Side-chain preferences of an antibody Fv against a bifunctional nuclease family protein

A glutamate on a helix of the target, a bifunctional nuclease family protein from an Elusimicrobiota bacterium, is hydrogen-bonded by both chains of the starting antibody Fv. All structures and binding effects described here are computational predictions, not measurements.

Target sequence: MKEILVKIYSIASSLTESIIFLDEVDGIRILPIWIGPFEAQSIAIKMSGYVSPRPMTHDLLYRVIRDIGARVTKVLISGISENTYFSKIYISYNDNKTIEIDSRPSDAIALSVRSGSPIYISEDVFEHSQVLAKPISDEEIKTFKEKLKNLTPKDIIGDNPPKKEKEGKDEQETDN

Starting Fv: VH: EVQLQQSGPELVKPGASVKMSCKASGYTFTDYSIHWVKQKPGQGLEWIGYIYPGNGSTKYNEKFKGKATLTSDKSSSTAYMELSSLTSEDSAVYYCARRSSLDYWGQGTLVTVSA VL: DIVMTQSPATLSVTPGDRVSLSCRASQSTLLPVHWYRQKSHESPRLLIKYNSALESGIPSRFSGSGSGSDFTLSINSVEPEDVGVYYCQNKYGGKLTFGSGTKLEIK

In silico complex, binder last:
């Protein structure tokens, strides 16, 4: 299986939903993934350099891994099925032992930004997903945000919201 | 160096089935998807579907569900397409190509459905 | 579903001309297109991927641009070997859709 190194390109948020854009480091592809707004905030806070007075949940998760003598070696967005993304957190411990932990992409990425571990996407995921090309202009980002008002995660990426109708519902605009 | 070698032309009767092959070389077969594309004589290109040999996953154009079946064999680095219940509308050249960008193409397999 | 419409259907040119081939998606998206040339009796060949990235081994006279719903393939100075049919392709909803094609001819 081919694994593609990516980095965080940007995060677009609304009150109820967020999208993280993952940028292929040695290429031109960008993968948008729907994530929860709390997880998006957790990622954004860490990337901004802000240090909270008390550890947030993802800070605590990282501290537990570190303090038991383990290390996050990479995270992989490993699959997509019926608009749900799957990821794995790779943890090494006890000299060369490695475990894979199933995770949502949002939690895996939140851990990656804290541990400094690389983020990979499998080629399979790119093939099964809606893929954008870089560079993305500010105008194109605005266009995608307008479509955000009218899309469900099932239309683009792997979040299966319960039977939410697209028409006639309260929609929230992102203030980003 | 990347090559997709397709099987030779087929002359078949209506109602029969045909299975064609696409042998990949010059790259790791399980790394990338194989897409199939139809082209009727003098006409444009129509996407049939893909198979990802790494895990066997497939996706089909709705028009070809029930018509085309995509499989692969990792040990021979070969993708297959079977077309069933053939009619004159199935007479075409069928291409295999690698990845959704279709960066490498086979030479095509001509299928002629004739009474 | 997306329909990809190419224009003109046929373009007759003289070697050395600068030409532009148009591809329009039926709805505006951020999703990119790829461009192929098919010479007579040959399989298609990828020229431009992801709107503007030139594929390895393709002459620099080819370029691509555009976004949203409007995409363009440009040939700076047409050469006789550029004769063929040009297709655009887009992936939307996991499906690949080809444009109708533009036939490039030499006068």

Numbering is sequential along each chain. Binder residues are marked heavy or light, and the central glutamate is target Glu127.

The heavy Arg99→Ser mutant, in CDR-H3, looks like a large step backward in predicted binding. The arginine forms a salt bridge with target Glu123, despite lying near the like charge of target Arg29. With serine there is no reliable pose, so the bridge may help to position this starting design, which is retained.

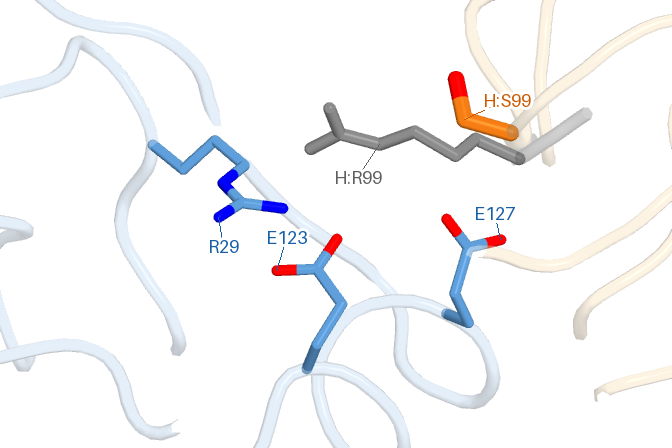
Heavy Arg99→Ser beside target Arg29, Glu123 and Glu127, with the old side chain gray, the new one orange and target residues blue. Dashes in these pictures mark polar contacts in a single prediction; a bond that most other predictions lack is treated as absent in the text.

Against the starting design, heavy Ser33→Asp in CDR-H1 likely wins on predicted binding. Serine hydrogen-bonds to target Glu127, whereas aspartate bonds to target His128 and sits near the glutamate's like charge. The pose shifts, and heavy His35 and Tyr50 lose hydrogen bonds, but heavy Tyr52 meets target His128 and heavy Arg99 gains a salt bridge with target Glu127. These gains plausibly outweigh the repulsion, and Asp33 is carried forward.

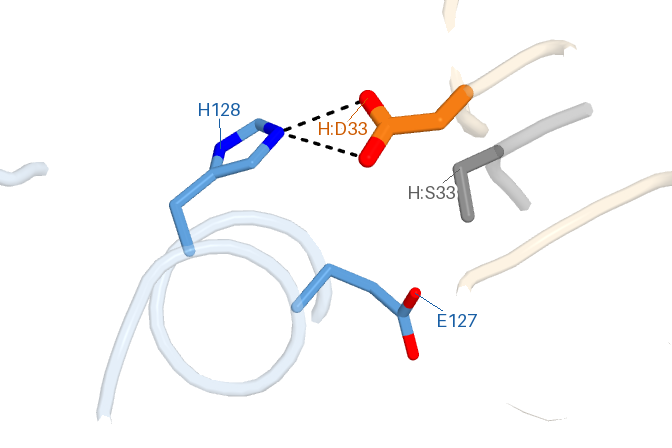
Heavy Ser33→Asp with target Glu127 and His128.

With light Ser52→Arg in CDR-L2, computed target engagement improves. Serine only grazes target Ile28 and Lys134, while arginine, in a shifted pose, hydrogen-bonds to the Lys134 backbone. Its longer reach probably helps, and this variant becomes the best design so far.

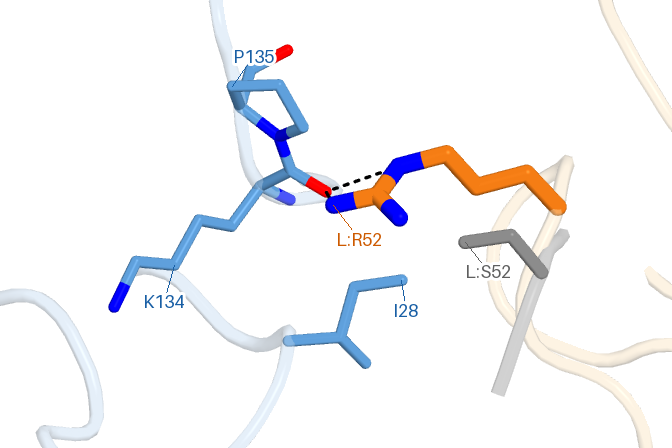
Light Ser52→Arg with target Ile28, Lys134 and Pro135.

The heavy Asp33→Pro mutant looks like a major setback in modelled binding. Proline rests against target Glu127 but cannot keep the hydrogen bond to target His128, and the shifted pose loses the salt bridge from heavy Arg99 to Glu127. Removing the charge repulsion apparently does not repay the lost polar contacts.

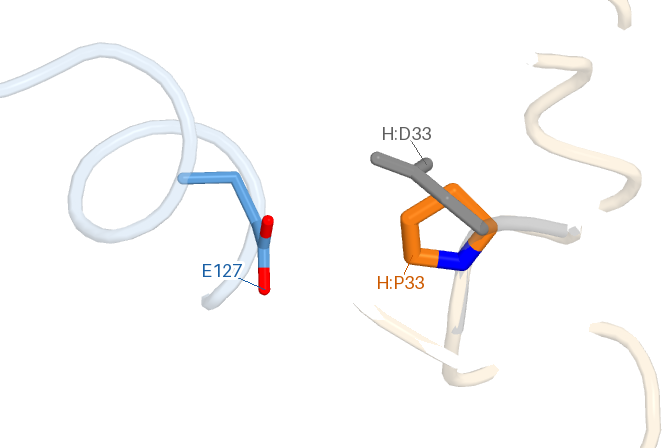
Heavy Asp33→Pro near target Glu127, with the old binder laid onto the new pose.

Against the best design so far, heavy Tyr32→Arg in CDR-H1 is predicted to lose heavily. Tyrosine lies against target Glu123, which arginine scarcely reaches despite its complementary charge. The ring's broad surface seems more useful here than a charge that finds no partner.

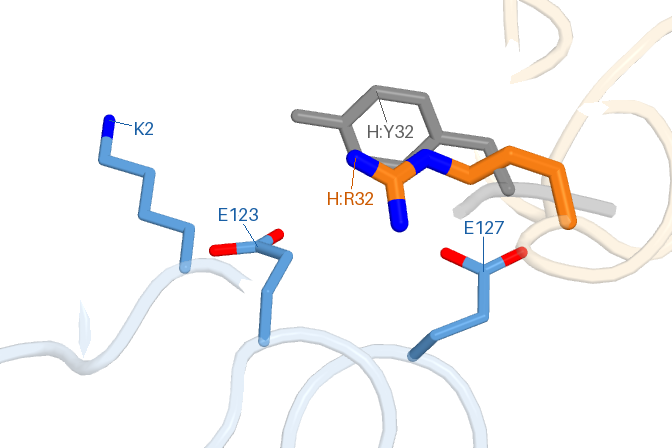
Heavy Tyr32→Arg with target Lys2, Glu123 and Glu127.

Light Lys91→Thr, in CDR-L3, sharply reduces computed engagement. Lysine hydrogen-bonds to the backbone of target Glu127 and Ser129, while threonine holds no lasting contact. A long side chain ending in a donor appears necessary to reach the carbonyls at the end of this helix.

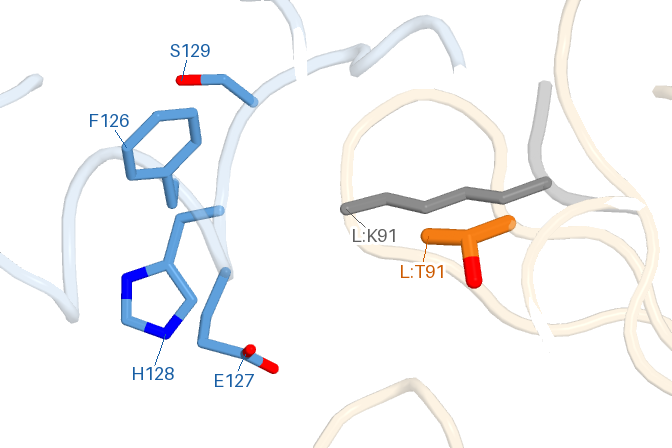
Light Lys91→Thr with target Phe126, Glu127, His128 and Ser129.

The heavy Tyr52→Asn mutant, in CDR-H2, looks like a step backward in predicted binding. Tyrosine packs against target His128, whereas asparagine merely brushes target Met1 and Asp124, and heavy Arg99 loses its bridge to target Glu127. The small amide is probably a poor substitute for a ring against the histidine.

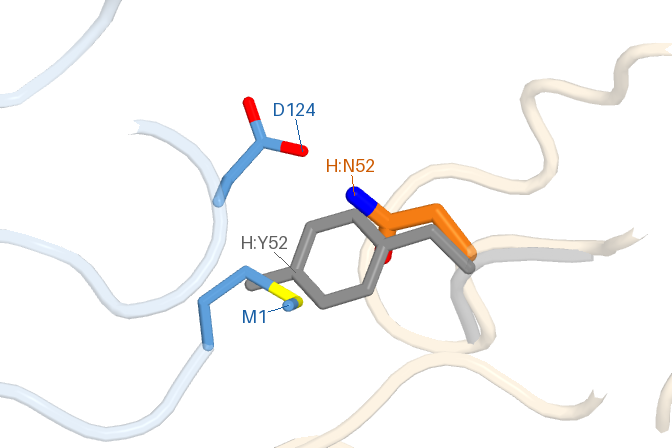
Heavy Tyr52→Asn near target Met1 and Asp124, with the old binder laid onto the new pose.

Light Tyr50→Arg, in CDR-L2, is expected to bind far less well than the best design so far. Tyrosine covers target Ile28, Arg29, Val131 and Ala133, and with arginine no dependable pose emerges. This largely nonpolar patch probably suits an aromatic ring, and a positive charge may also be repelled by target Arg29.

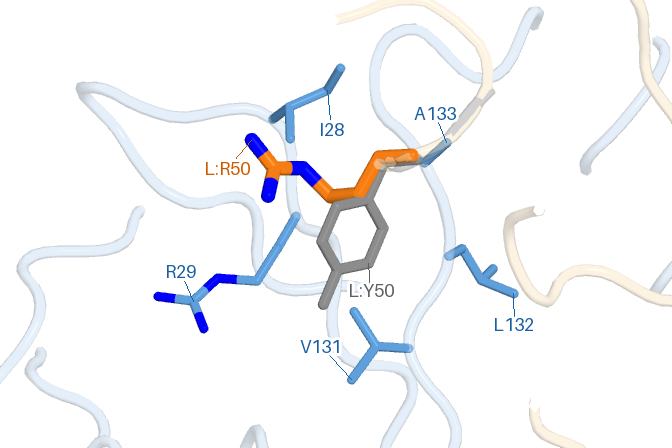
Light Tyr50→Arg laid onto the earlier design's pose, with target Ile28, Arg29, Val131, Leu132 and Ala133.

Modelled engagement falls steeply with heavy Asp33→Trp. Tryptophan spreads across target Asp124, Glu127 and His128 but gives up the hydrogen bond to the histidine. The pose shifts, and heavy Tyr52 leaves that histidine too. Together with the proline result, this suggests that the position needs a small polar group.

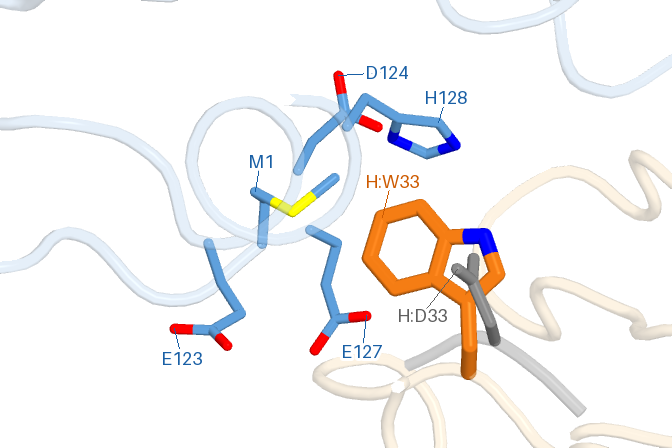
Heavy Asp33→Trp with target Met1, Glu123, Asp124, Glu127 and His128.

The light Pro32→Phe mutant, in CDR-L1, makes little difference to predicted binding. Proline touches target Val131 and Leu132, and phenylalanine touches Val131 and Ala133. In the shifted pose heavy Asp31 gains contact with target Lys2, while heavy Arg99 loses its bridge to target Glu127. The exchanges seem to cancel, and proline stays.

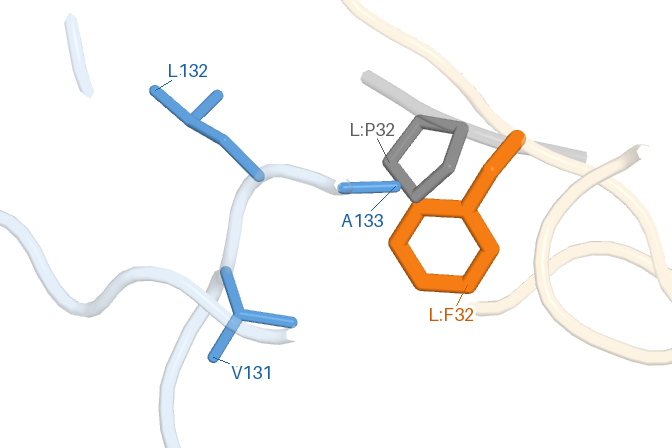
Light Pro32→Phe with target Val131, Leu132 and Ala133.

Against the best design so far, heavy Arg99→Leu loses by a wide margin in predicted binding. Arginine now bridges target Glu123 and Glu127, whereas leucine only packs against Glu127, and heavy Tyr32 slips off Glu123. A nonpolar side chain probably leaves these carboxylates short of a polar partner.

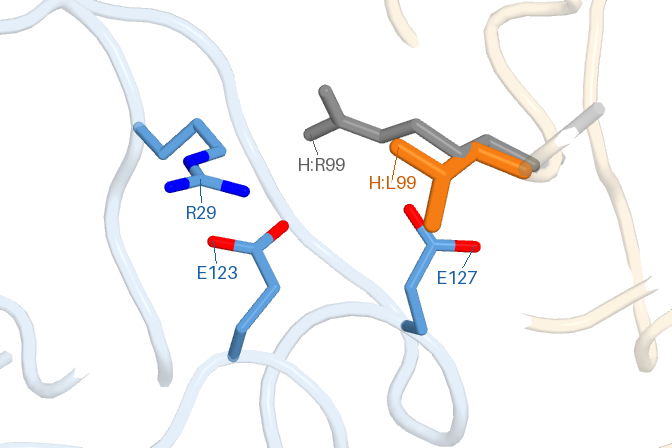
Heavy Arg99→Leu with target Arg29, Glu123 and Glu127.

Combining heavy Asp31→Asn and Asp33→Lys with light Lys49→Arg and Tyr50→His greatly reduces computed engagement, and no reliable pose is found. Heavy Asp31 and the framework residue light Lys49 have only marginal contacts beforehand. Heavy Asp33 bonds to target His128 and light Tyr50 covers the patch around target Ile28, making those two the likelier sources of the loss, though none is isolated.

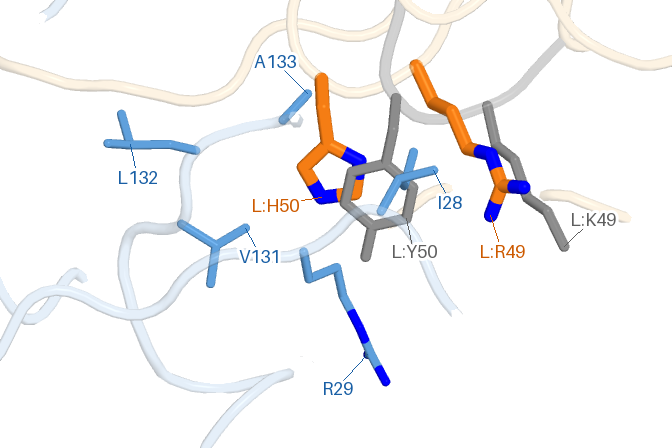
Light Tyr50→His and Lys49→Arg with target Ile28, Arg29, Val131, Leu132 and Ala133.

The heavy Arg99→Ser mutant, now made alongside heavy Asp33 and light Arg52, looks like an improvement in predicted binding. Serine replaces the arginine's salt bridges with a hydrogen bond to target Glu127 and removes the like charge near target Arg29. The pose shifts, and heavy Tyr50 bonds to target Asp159. Unlike leucine, serine keeps a polar link, and the earlier gains may now hold the pose without arginine. The mutation is carried forward.

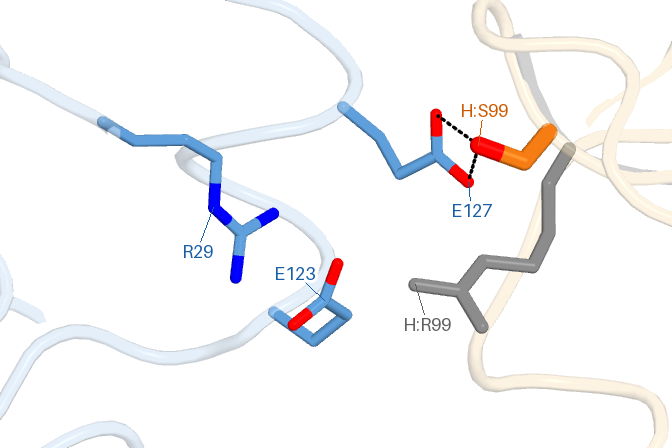
Heavy Arg99→Ser in the updated design, with target Arg29, Glu123 and Glu127.

Heavy Asp31→Glu and Ser57→Ile together with light Thr29→Met and Leu30→Tyr are predicted to beat the best design so far. Heavy Glu31 keeps the contact with target Met1 and adds a hydrogen bond to the target Lys2 backbone. Heavy Ile57 and light Met29, like their predecessors, make little or no contact. Light Tyr30 retains target Lys147 but loses Leu132 and Leu151. Elsewhere, light Pro32 gains target Val131 and Leu132, and light Arg52 trades its backbone bond for a salt bridge with target Glu140. No single mutation can be credited, and all four are kept.

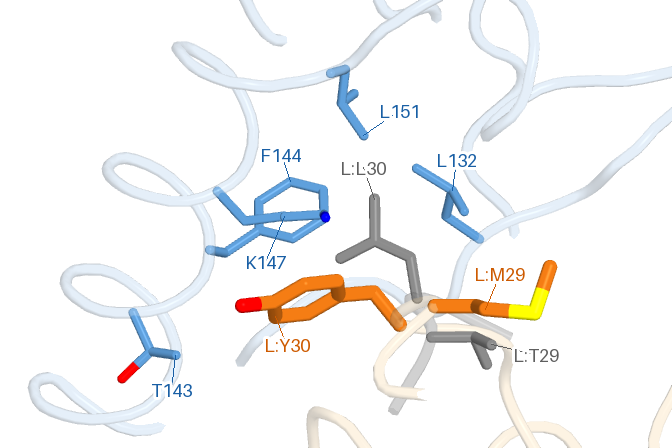
Light Leu30→Tyr and Thr29→Met with target Leu132, Thr143, Phe144, Lys147 and Leu151.

With heavy Tyr50→Glu and Thr58→Trp plus light Tyr30→Phe and Tyr92→Phe, modelled engagement drops markedly. Heavy Glu50 loses the tyrosine's contacts with target His128 and Asp159. Heavy Trp58 and light Phe92 find new packing but forfeit hydrogen bonds to target Asn176 and the Lys154 backbone, respectively. Light Phe30 adds contacts with target Leu132, Phe144 and Leu151. The added packing seems not to offset the lost polar bonds in the shifted pose, although individual effects cannot be separated.

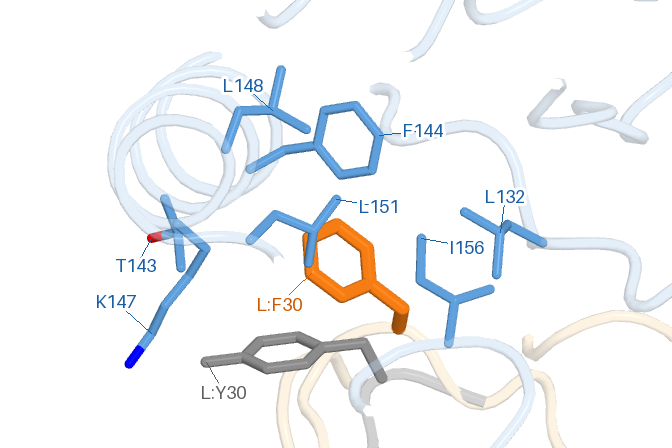
Light Tyr30→Phe with target Leu132, Thr143, Phe144, Lys147, Leu148, Leu151 and Ile156.

The heavy Ile57→Lys mutant, in CDR-H2, looks like a step backward in predicted binding. Isoleucine only grazes target Asn160, and lysine makes no persistent contact. These slight contacts do not explain the loss, and isoleucine stays.

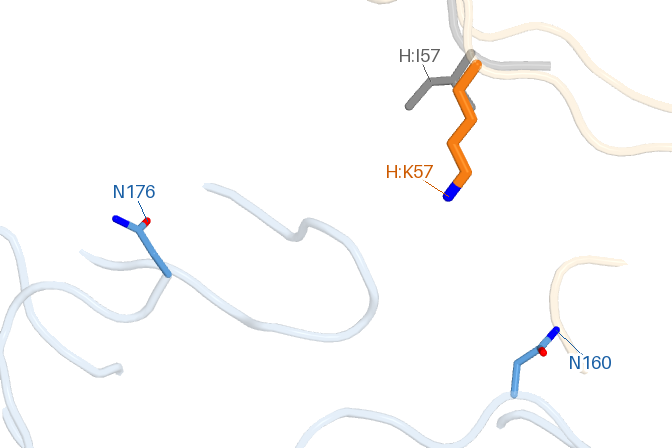
Heavy Ile57→Lys with target Asn160 and Asn176.

The best design overall carries heavy Asp31→Glu, Ser33→Asp, Ser57→Ile and Arg99→Ser, with light Thr29→Met, Leu30→Tyr and Ser52→Arg. It is predicted to bind far better than the starting Fv, and its interface is modelled with confidence.

Final Fv: VH: EVQLQQSGPELVKPGASVKMSCKASGYTFTEYDIHWVKQKPGQGLEWIGYIYPGNGITKYNEKFKGKATLTSDKSSSTAYMELSSLTSEDSAVYYCARSSSLDYWGQGTLVTVSA VL: DIVMTQSPATLSVTPGDRVSLSCRASQSMYLPVHWYRQKSHESPRLLIKYNRALESGIPSRFSGSGSGSDFTLSINSVEPEDVGVYYCQNKYGGKLTFGSGTKLEIK

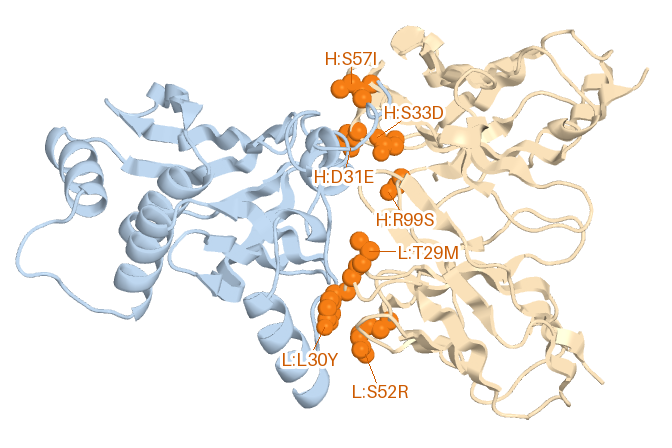
The final complex, with the target pale blue, the binder pale orange and side chains that differ from the start as orange spheres.

The predictions favor polar partners around target Glu127 and His128: a small hydrogen-bonding residue at heavy 33, preferably aspartate, and a long donor such as lysine at light 91. Heavy 99 favors arginine in the starting design but serine once heavy Asp33 and light Arg52 are present. Tyrosines are favored at heavy 32 against target Glu123, heavy 52 against target His128, and light 50 over target Ile28, Arg29 and Val131. At the edge, arginine at light 52 reaches target Glu140, while light 32 accepts proline or phenylalanine. Hydrogen bonds from heavy Tyr50, heavy Thr58 and light Tyr92 to the target's C-terminal stretch appear worth keeping, though they are tested only together. The predictions disfavor proline or tryptophan at heavy 33, leucine at heavy 99, lysine at heavy 57, a short side chain at light 91, and charged or small replacements for the interface tyrosines.